# Nanobody substitutions against Arabidopsis SUMO4

The target is the ubiquitin-like domain of putative small ubiquitin-related modifier 4 from Arabidopsis thaliana.

Target sequence: THVTLKVKGQDEEDFRVFWVRRNAKLLKMMELYTKMRGIEWNTFRFLFDGSRIREYHTPDELERKDGDEIDAMLCQQSG

Starting nanobody, numbered sequentially along the chain: AVQLQASGGGFVQPGGSLRLSCAASGFTFSNYAMGWFRQAPGKEREFVSAISSSGGSTYYADSVKGRFTISRDNSKNTVYLQMNSLRAEDTATYYCARIEYIDDDDVVVFTPGGVWGQGTQVTVSS

Modelled complex:
């Protein structure tokens, strides 16, 4: 009923592992990751195997497995 | 330096029990949630259980729910995992770790390269 997802930034210190319910929307994971990185201005784009995943998806809808890696890419950093 | 030391593993028959301990030092233990993880040979490290900083909320992977109980003693800077009704599939090296975030929506966040203890081996075999 839960899945472990690895969210990777560019540096090792930006790497976080999330244990979340399979039927919960990924919005919370995305918000938490962004806040933990100290960035509220821009949101990350989150990619699985190069394909963008969205905040309204759930791990179940995306057929995610334990240990799946999600790349967190900054979409914009300057104002 | 932050240190976590897991202990209490051993050999046990199926159906048996073990109690793991994890002693913490180098940080304010009572401010942090703590968790247990395990890794069997050839598999990735998996979440087992977590407990909030106060001990008021506990979280369990489905595979261990009802059989394992996590607890903590903040006066001793120690987190425990009581493992009952052990099965062969529980065989693994067990690790404790400091948890970066935990909440009532069953969200647990940790850093793979963060604070981990040395593992303690649990072997369940007839």
């Amino acid at each position: 009923t839960h899945v472990t997802l690895k969210v990777k930034g560019q540096d090792e210190e930006d790497f976080r592992v999330f244990w979340v319910r399979r039927n919960a929307k990924l919005l919370k994971m995305m918000e938490l990751y962004t806040k933990m990185r100290g960035i509220e201005w821009n949101t990350f784009r989150f990619l699985f195997d190069g394909s963008r995943i969205r905040e309204y998806h759930t791990p179940d809808e995306l057929e995610r497995k334990d240990g799946d890696e999600i790349d967190a890419m900054l979409c914009q950093q300057s104002g | 330096a932050v240190q976590l030391q897991a202990s209490g593993g051993g050999f046990v028959q199926p159906g048996g029990s073990l109690r793991l301990s994890c002693a913490a030092s180098g940080f304010t233990f009572s401010n942090y949630a703590m968790g247990w993880f395990r890794q069997a040979p050839g598999k990735e490290r998996e979440f087992v259980s977590a407990i909030s900083s106060s001990g008021g909320s506990t979280y369990y992977a489905d595979s261990v729910k009802g059989r394992f109980t996590i607890s903590r003693d903040n006066s001793k800077n120690t987190v425990y995992l009581q493992m009952n009704s052990l099965r062969a599939e529980d065989t693994a090296t067990y690790y404790c770790a400091r948890i970066e975030y935990i909440d009532d929506d069953d969200v647990v966040v940790f850093t793979p390269g963060g604070v981990w203890g040395q593992g303690t081996q649990v072997t369940v075999s007839s």

All structures and binding changes are computed predictions, not laboratory measurements.

## Step 1: V109F

Of the starting design and the V109F variant, the starting design is predicted to bind far better. In the binder's CDR3 loop, Val109 rests against target Arg16, Phe18 and Met36. Phenylalanine leaves no reliably modelled complex, which suggests that the ring is too large for this spot.

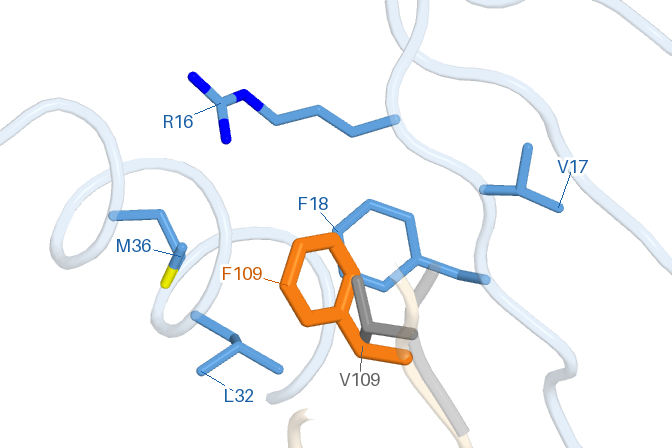
V109F, with the old side chain in gray, the new one in orange, and target residues including Arg16, Phe18 and Met36 in blue. In every panel, a dashed line is a polar contact in that particular model; the text follows the consensus of the predictions, so the two can differ.

## Step 2: F110A

If you make F110A, predicted binding goes down. The binder's Phe110 meets target Val17 with both its ring and a backbone hydrogen bond. Alanine keeps only the bond, so side-chain packing probably matters here. Contacts also shift elsewhere, including loss of the salt bridge from binder Glu44 to target Lys6.

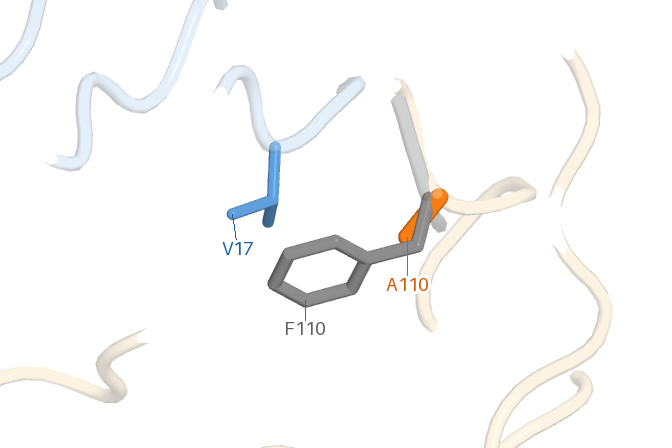
F110A beside target Val17.

## Step 3: D105W+V108E

Think of D105W+V108E as a large downgrade to predicted binding. Binder Asp105 forms a salt bridge with target Lys28, while binder Val108 lies against target Trp19 and pairs with its backbone. The variant cannot be placed with confidence. Removing a charge pair or adding charge to a nonpolar contact could each be responsible.

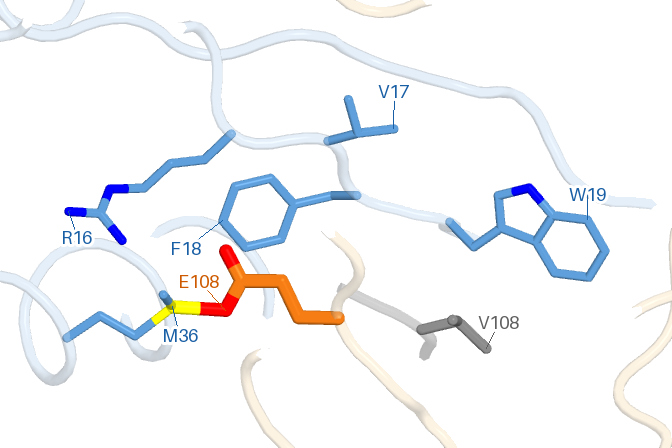
V108E near target Val17, Phe18 and Trp19.

## Step 4: D105N

The D105N variant's modelled binding is weaker than that of the running best. Asparagine has much the same shape as aspartate but no charge. It gives up the salt bridge to target Lys28 and only grazes target Arg21, suggesting that the charge is what counts. Binder Asp62 also loses its packing against target Thr1.

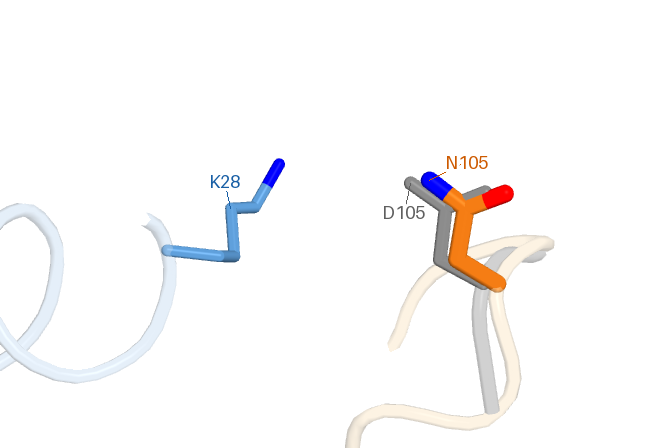
D105N beside target Lys28.

## Step 5: Y101D

Between the running best and Y101D, the prediction strongly favors the running best. The ring of binder Tyr101, in CDR3, covers Leu32 and Met36 on the target's helix. Aspartate yields no dependable binding mode, plausibly because a short, charged side chain suits this hydrophobic patch poorly.

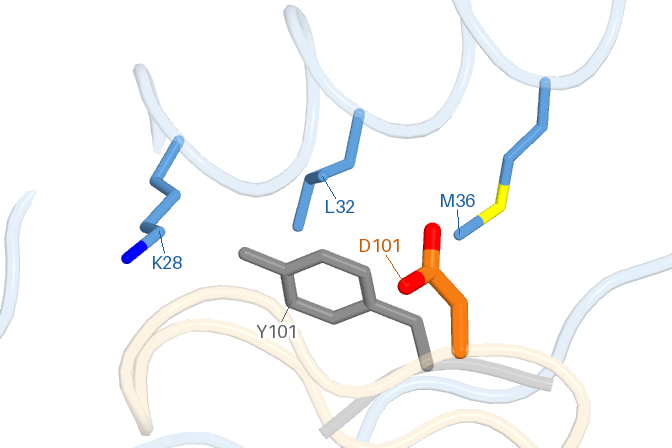
Y101D laid onto the earlier design's pose, with target Lys28, Leu32 and Met36.

## Step 6: V109A+P112S

Make V109A+P112S, and expected binding drops sharply. Binder Val109 contacts target Arg16, Phe18 and Met36, and binder Pro112 sits against target Phe15 and Val17. With both replaced, the complex is uncertain. Each substitution removes nonpolar surface, but their effects cannot be separated.

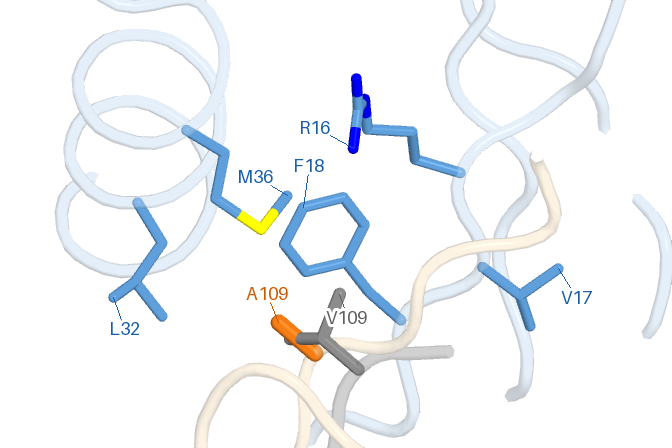
V109A among target Arg16, Phe18 and Met36.

## Step 7: D103W+V107W

D103W+V107W amounts to a major downgrade in computed binding. Binder Asp103 pairs with the charge of target Lys28, and binder Val107 nestles against target Val20 and Lys28. No convincing arrangement emerges for the variant. The tryptophans may crowd this area, or the missing acid may be to blame.

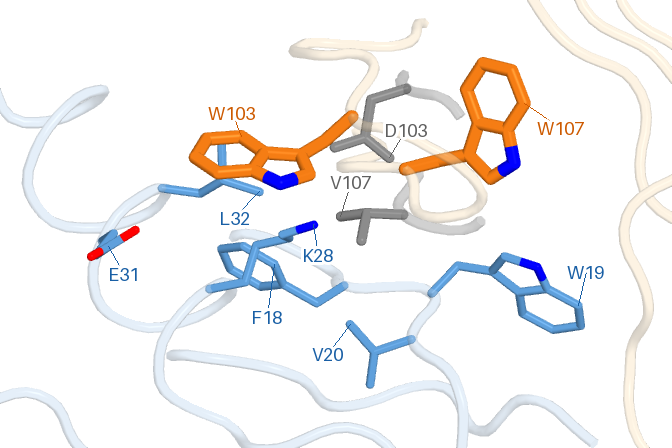
D103W and V107W near target Val20, Lys28 and Leu32.

## Step 8: Y101L

For Y101L, predicted binding is weaker than for the running best, which is still the starting design. Leucine reaches target Leu32 and Met36 as tyrosine does, and binder Asp103 and Asp105 even gain packing against the helix. The contacts do not explain the decline.

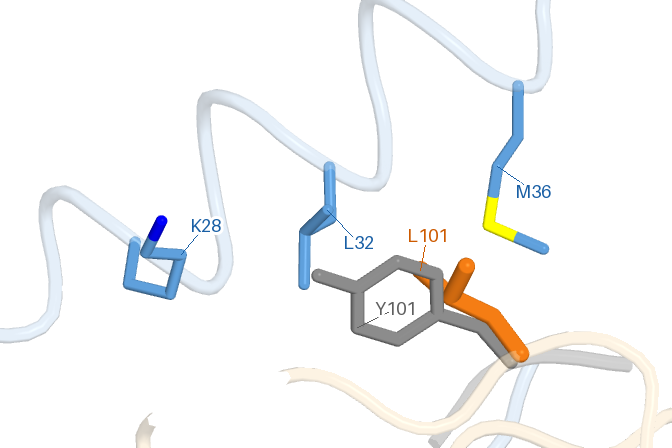
Y101L facing target Lys28, Leu32 and Met36.

## Step 9: P112E

Of the running best and P112E, the better predicted binder is the variant, and it is carried forward. Proline touches target Phe15 and Val17. Glutamate leaves Val17 but stays against Phe15, adding a backbone hydrogen bond to it and a salt bridge to target Lys6.

Proline has neither a charge nor a backbone NH, so both features may contribute. They appear to outweigh the packing that binder Glu100 and Val109 lose against target Arg16.

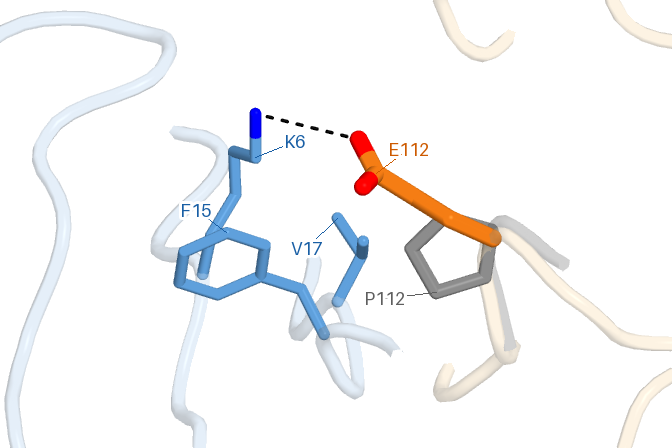
P112E with target Lys6, Phe15 and Val17.

## Step 10: Y59R+E100T

If you add Y59R+E100T, modelled binding falls steeply. Binder Tyr59, in CDR2, only brushes target Trp19, while binder Glu100, in CDR3, forms a salt bridge with target Arg16. The variant has no trustworthy placement. Losing that bridge is a plausible cause, but the new arginine cannot be ruled out.

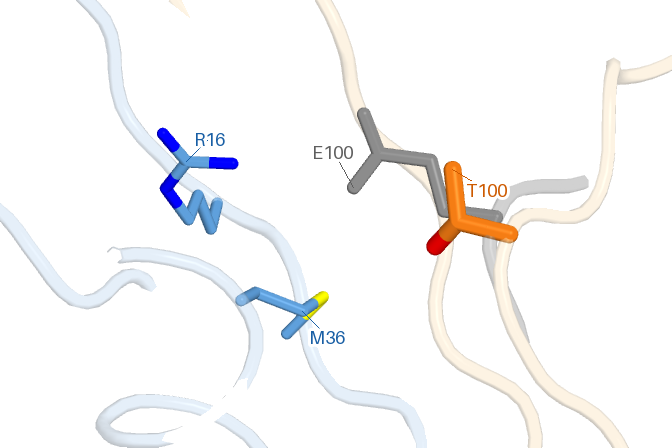
E100T near target Arg16 and Met36.

## Step 11: Y101I

Count Y101I as a large predicted downgrade. Tyrosine's contact with target Leu32 and Met36 gives way to an unresolved complex. Since leucine also falls short, hydrophobicity alone seems insufficient. The patch may prefer a flat ring, and isoleucine's branch next to the backbone may fit especially badly.

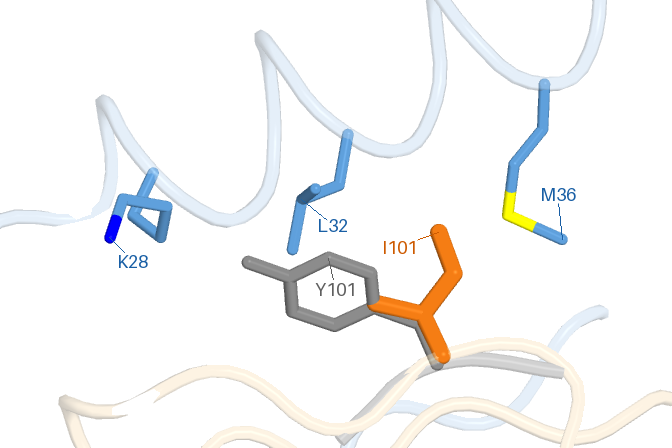
Y101I beside target Lys28, Leu32 and Met36.

## Step 12: V108F+E112F

With V108F+E112F, computed binding is far weaker than that of the running best. One ring replaces the compact valine against target Trp19, and the other removes the acid paired with target Lys6. The resulting structure is too uncertain to show whether bulk, lost charge or both are at fault.

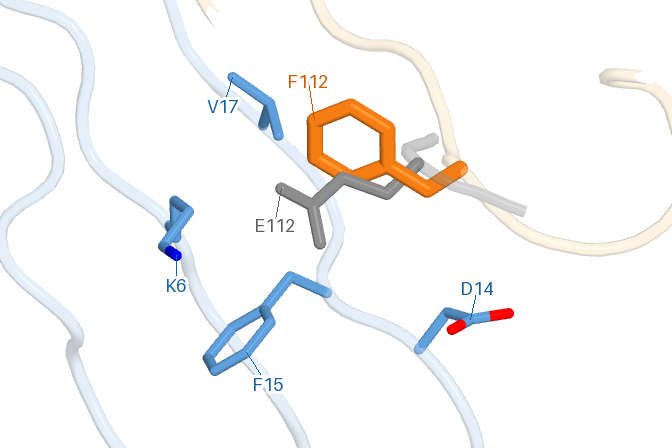
E112F among target Lys6, Asp14, Phe15 and Val17.

## Step 13: T111R+G113N

Between the running best and T111R+G113N, the variant is predicted to bind better, and both substitutions are kept. Binder Thr111 and Gly113 hardly reach the target. Now binder Arg111 lies along target Arg16, while binder Asn113 rests against target Asp14 and hydrogen-bonds to it through backbone and side chain.

The added contacts apparently outweigh two close approaches of like charges: binder Arg111 to target Arg16, and binder Glu112 to target Asp14. Neither substitution can take the credit alone.

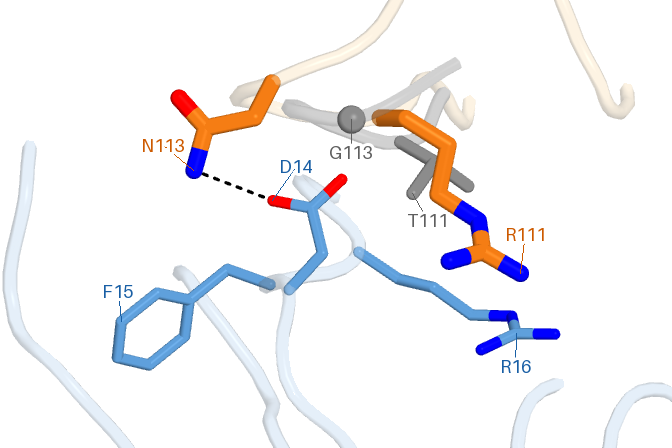
T111R and G113N along target Asp14, Phe15 and Arg16.

## Step 14: F110W

Make F110W, and predicted binding goes up, giving a new running best. Tryptophan keeps phenylalanine's packing and backbone bond with target Val17 and extends to target Thr4 and Trp19. Binder Tyr59 also settles against Trp19. Together with the loss from alanine, this suggests that position 110 rewards broader coverage of the target's sheet.

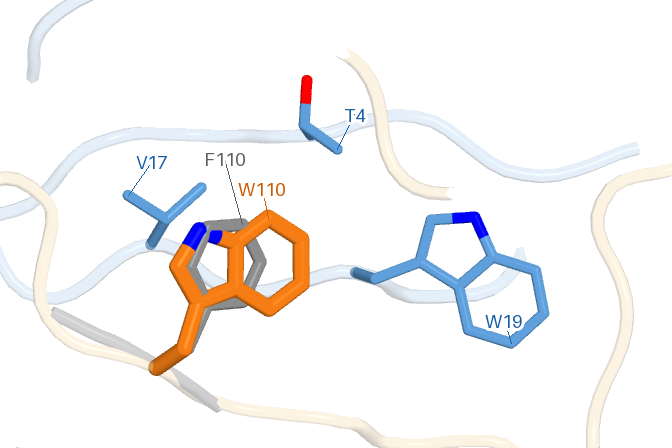
F110W with target Thr4, Val17 and Trp19.

## Step 15: Y59F

Think of Y59F as neutral for predicted binding, so the running best keeps tyrosine. Without the hydroxyl, the ring's contact with target Trp19 becomes marginal. Neither the hydroxyl nor the closer packing seems to contribute much.

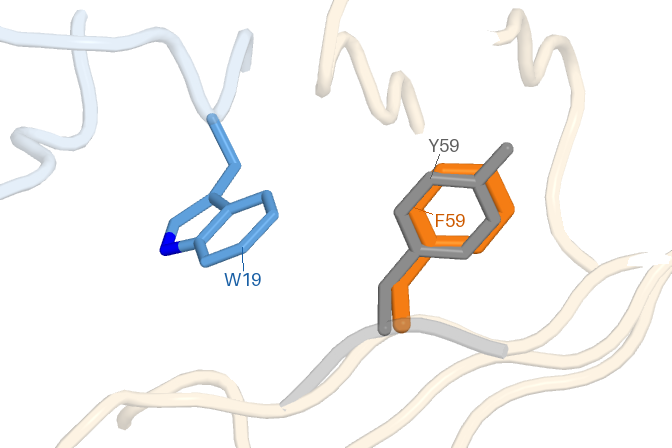
Y59F beside target Trp19.

## Step 16: V109N

The V109N variant is expected to bind more weakly than the running best. Asparagine retains valine's contacts with target Phe18 and Met36 and adds a hydrogen bond to the backbone of target Val17. However, binder Glu100 loses its salt bridge to target Arg16. The new bond may not repay that loss and the cost of placing an amide among nonpolar groups.

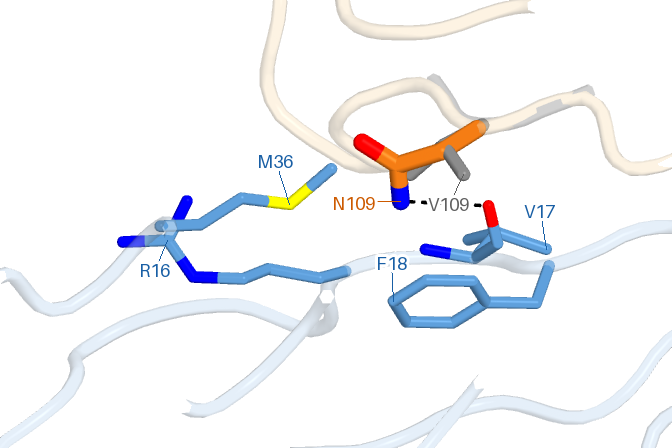
V109N among target Arg16, Val17, Phe18 and Met36.

## Step 17: D106W

Of the running best and D106W, the running best is the better modelled binder. Binder Asp106 hydrogen-bonds to target His2 and forms a salt bridge with target Arg21. Tryptophan still touches both, bonds to His2 through its backbone and also reaches target Trp19. The extra surface apparently cannot replace the charge pair.

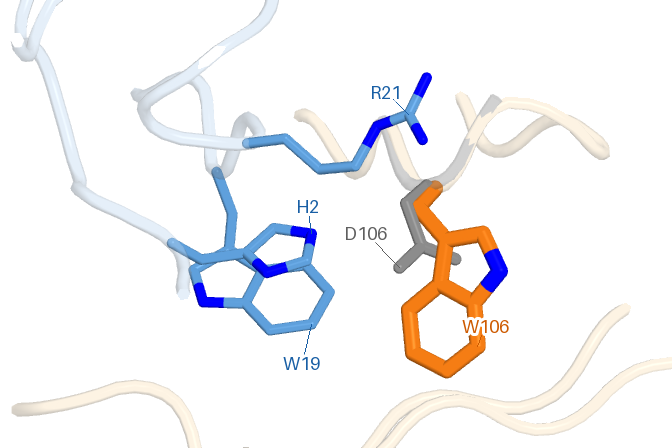
D106W near target His2, Trp19 and Arg21.

## Step 18: V109P

If you make V109P, computed binding plunges. Valine sits against target Phe18 and Met36, whereas proline leaves the complex poorly defined. Binder Val108 and Trp110, on either side, both pair with the target's backbone, and proline's constrained ring probably distorts this stretch.

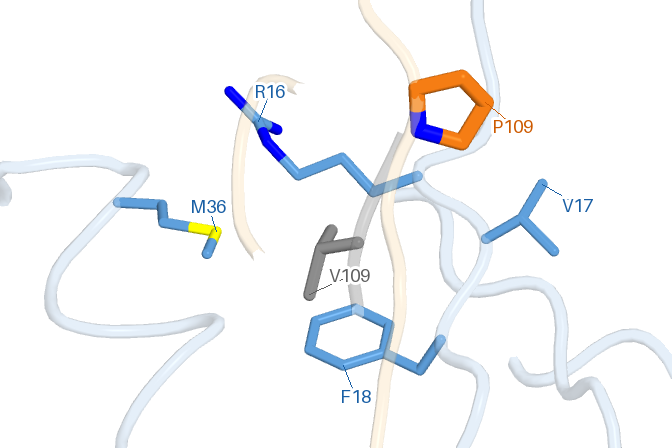
V109P laid onto the earlier design's pose, with target Arg16, Val17, Phe18 and Met36.

## Step 19: Y59M

Y59M is a neutral substitution for predicted binding and is not kept. Methionine leans on target Trp19 as tyrosine does. In the binder's framework, Glu44 loses its salt bridge to target Lys6 and Asp62 its hydrogen bond to the backbone of target Thr1, with no evident net cost.

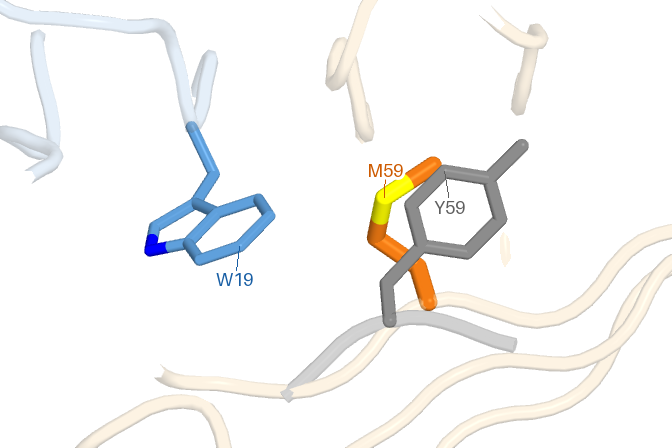
Y59M beside target Trp19.

## Final design: F110W+T111R+P112E+G113N

The overall best is the design from step 14. Its interface is confidently modelled, and it is predicted to bind far better than the starting nanobody.

Final sequence: AVQLQASGGGFVQPGGSLRLSCAASGFTFSNYAMGWFRQAPGKEREFVSAISSSGGSTYYADSVKGRFTISRDNSKNTVYLQMNSLRAEDTATYYCARIEYIDDDDVVVWRENGVWGQGTQVTVSS

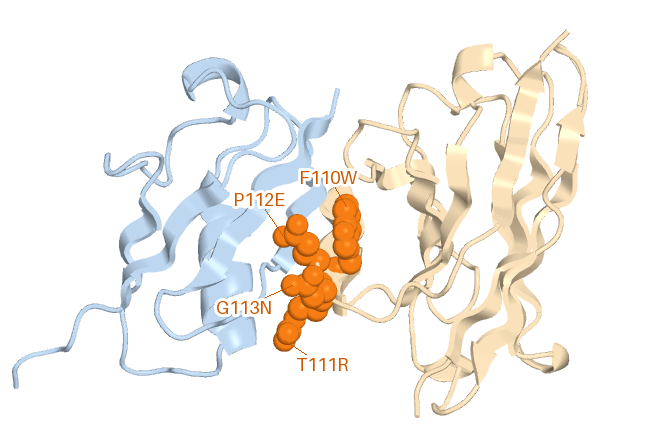
The whole final complex, with the target in pale blue, the binder in pale orange and the side chains that differ from the start as orange spheres.

## What this target wants from a binder

The predictions favor a CDR3 that runs along the target's strand, with binder positions 108, 110 and 112 pairing with the backbones of target Trp19, Val17 and Phe15. Along this binder stretch they favor compact valines at 107 to 109, though only 109 is tested alone, a broad tryptophan at 110, and a glutamate at 112 that reaches target Lys6. Binder Arg111 and Asn113 help as a pair.

Nearby, they favor binder Tyr101 over target Leu32 and Met36, and acids facing the target's basic residues. The clearest cases are binder Asp105 with target Lys28 and binder Asp106 with target Arg21. Support for binder Glu100 and Asp103 comes only from paired substitutions. Binder position 59 is more forgiving and accepts phenylalanine or methionine.

In the binder, the predictions argue against bulky, polar or proline residues at 109, shrinking 110, exchanging Tyr101 for an aliphatic or acidic side chain, and trading the loop's salt bridges for more hydrophobic surface.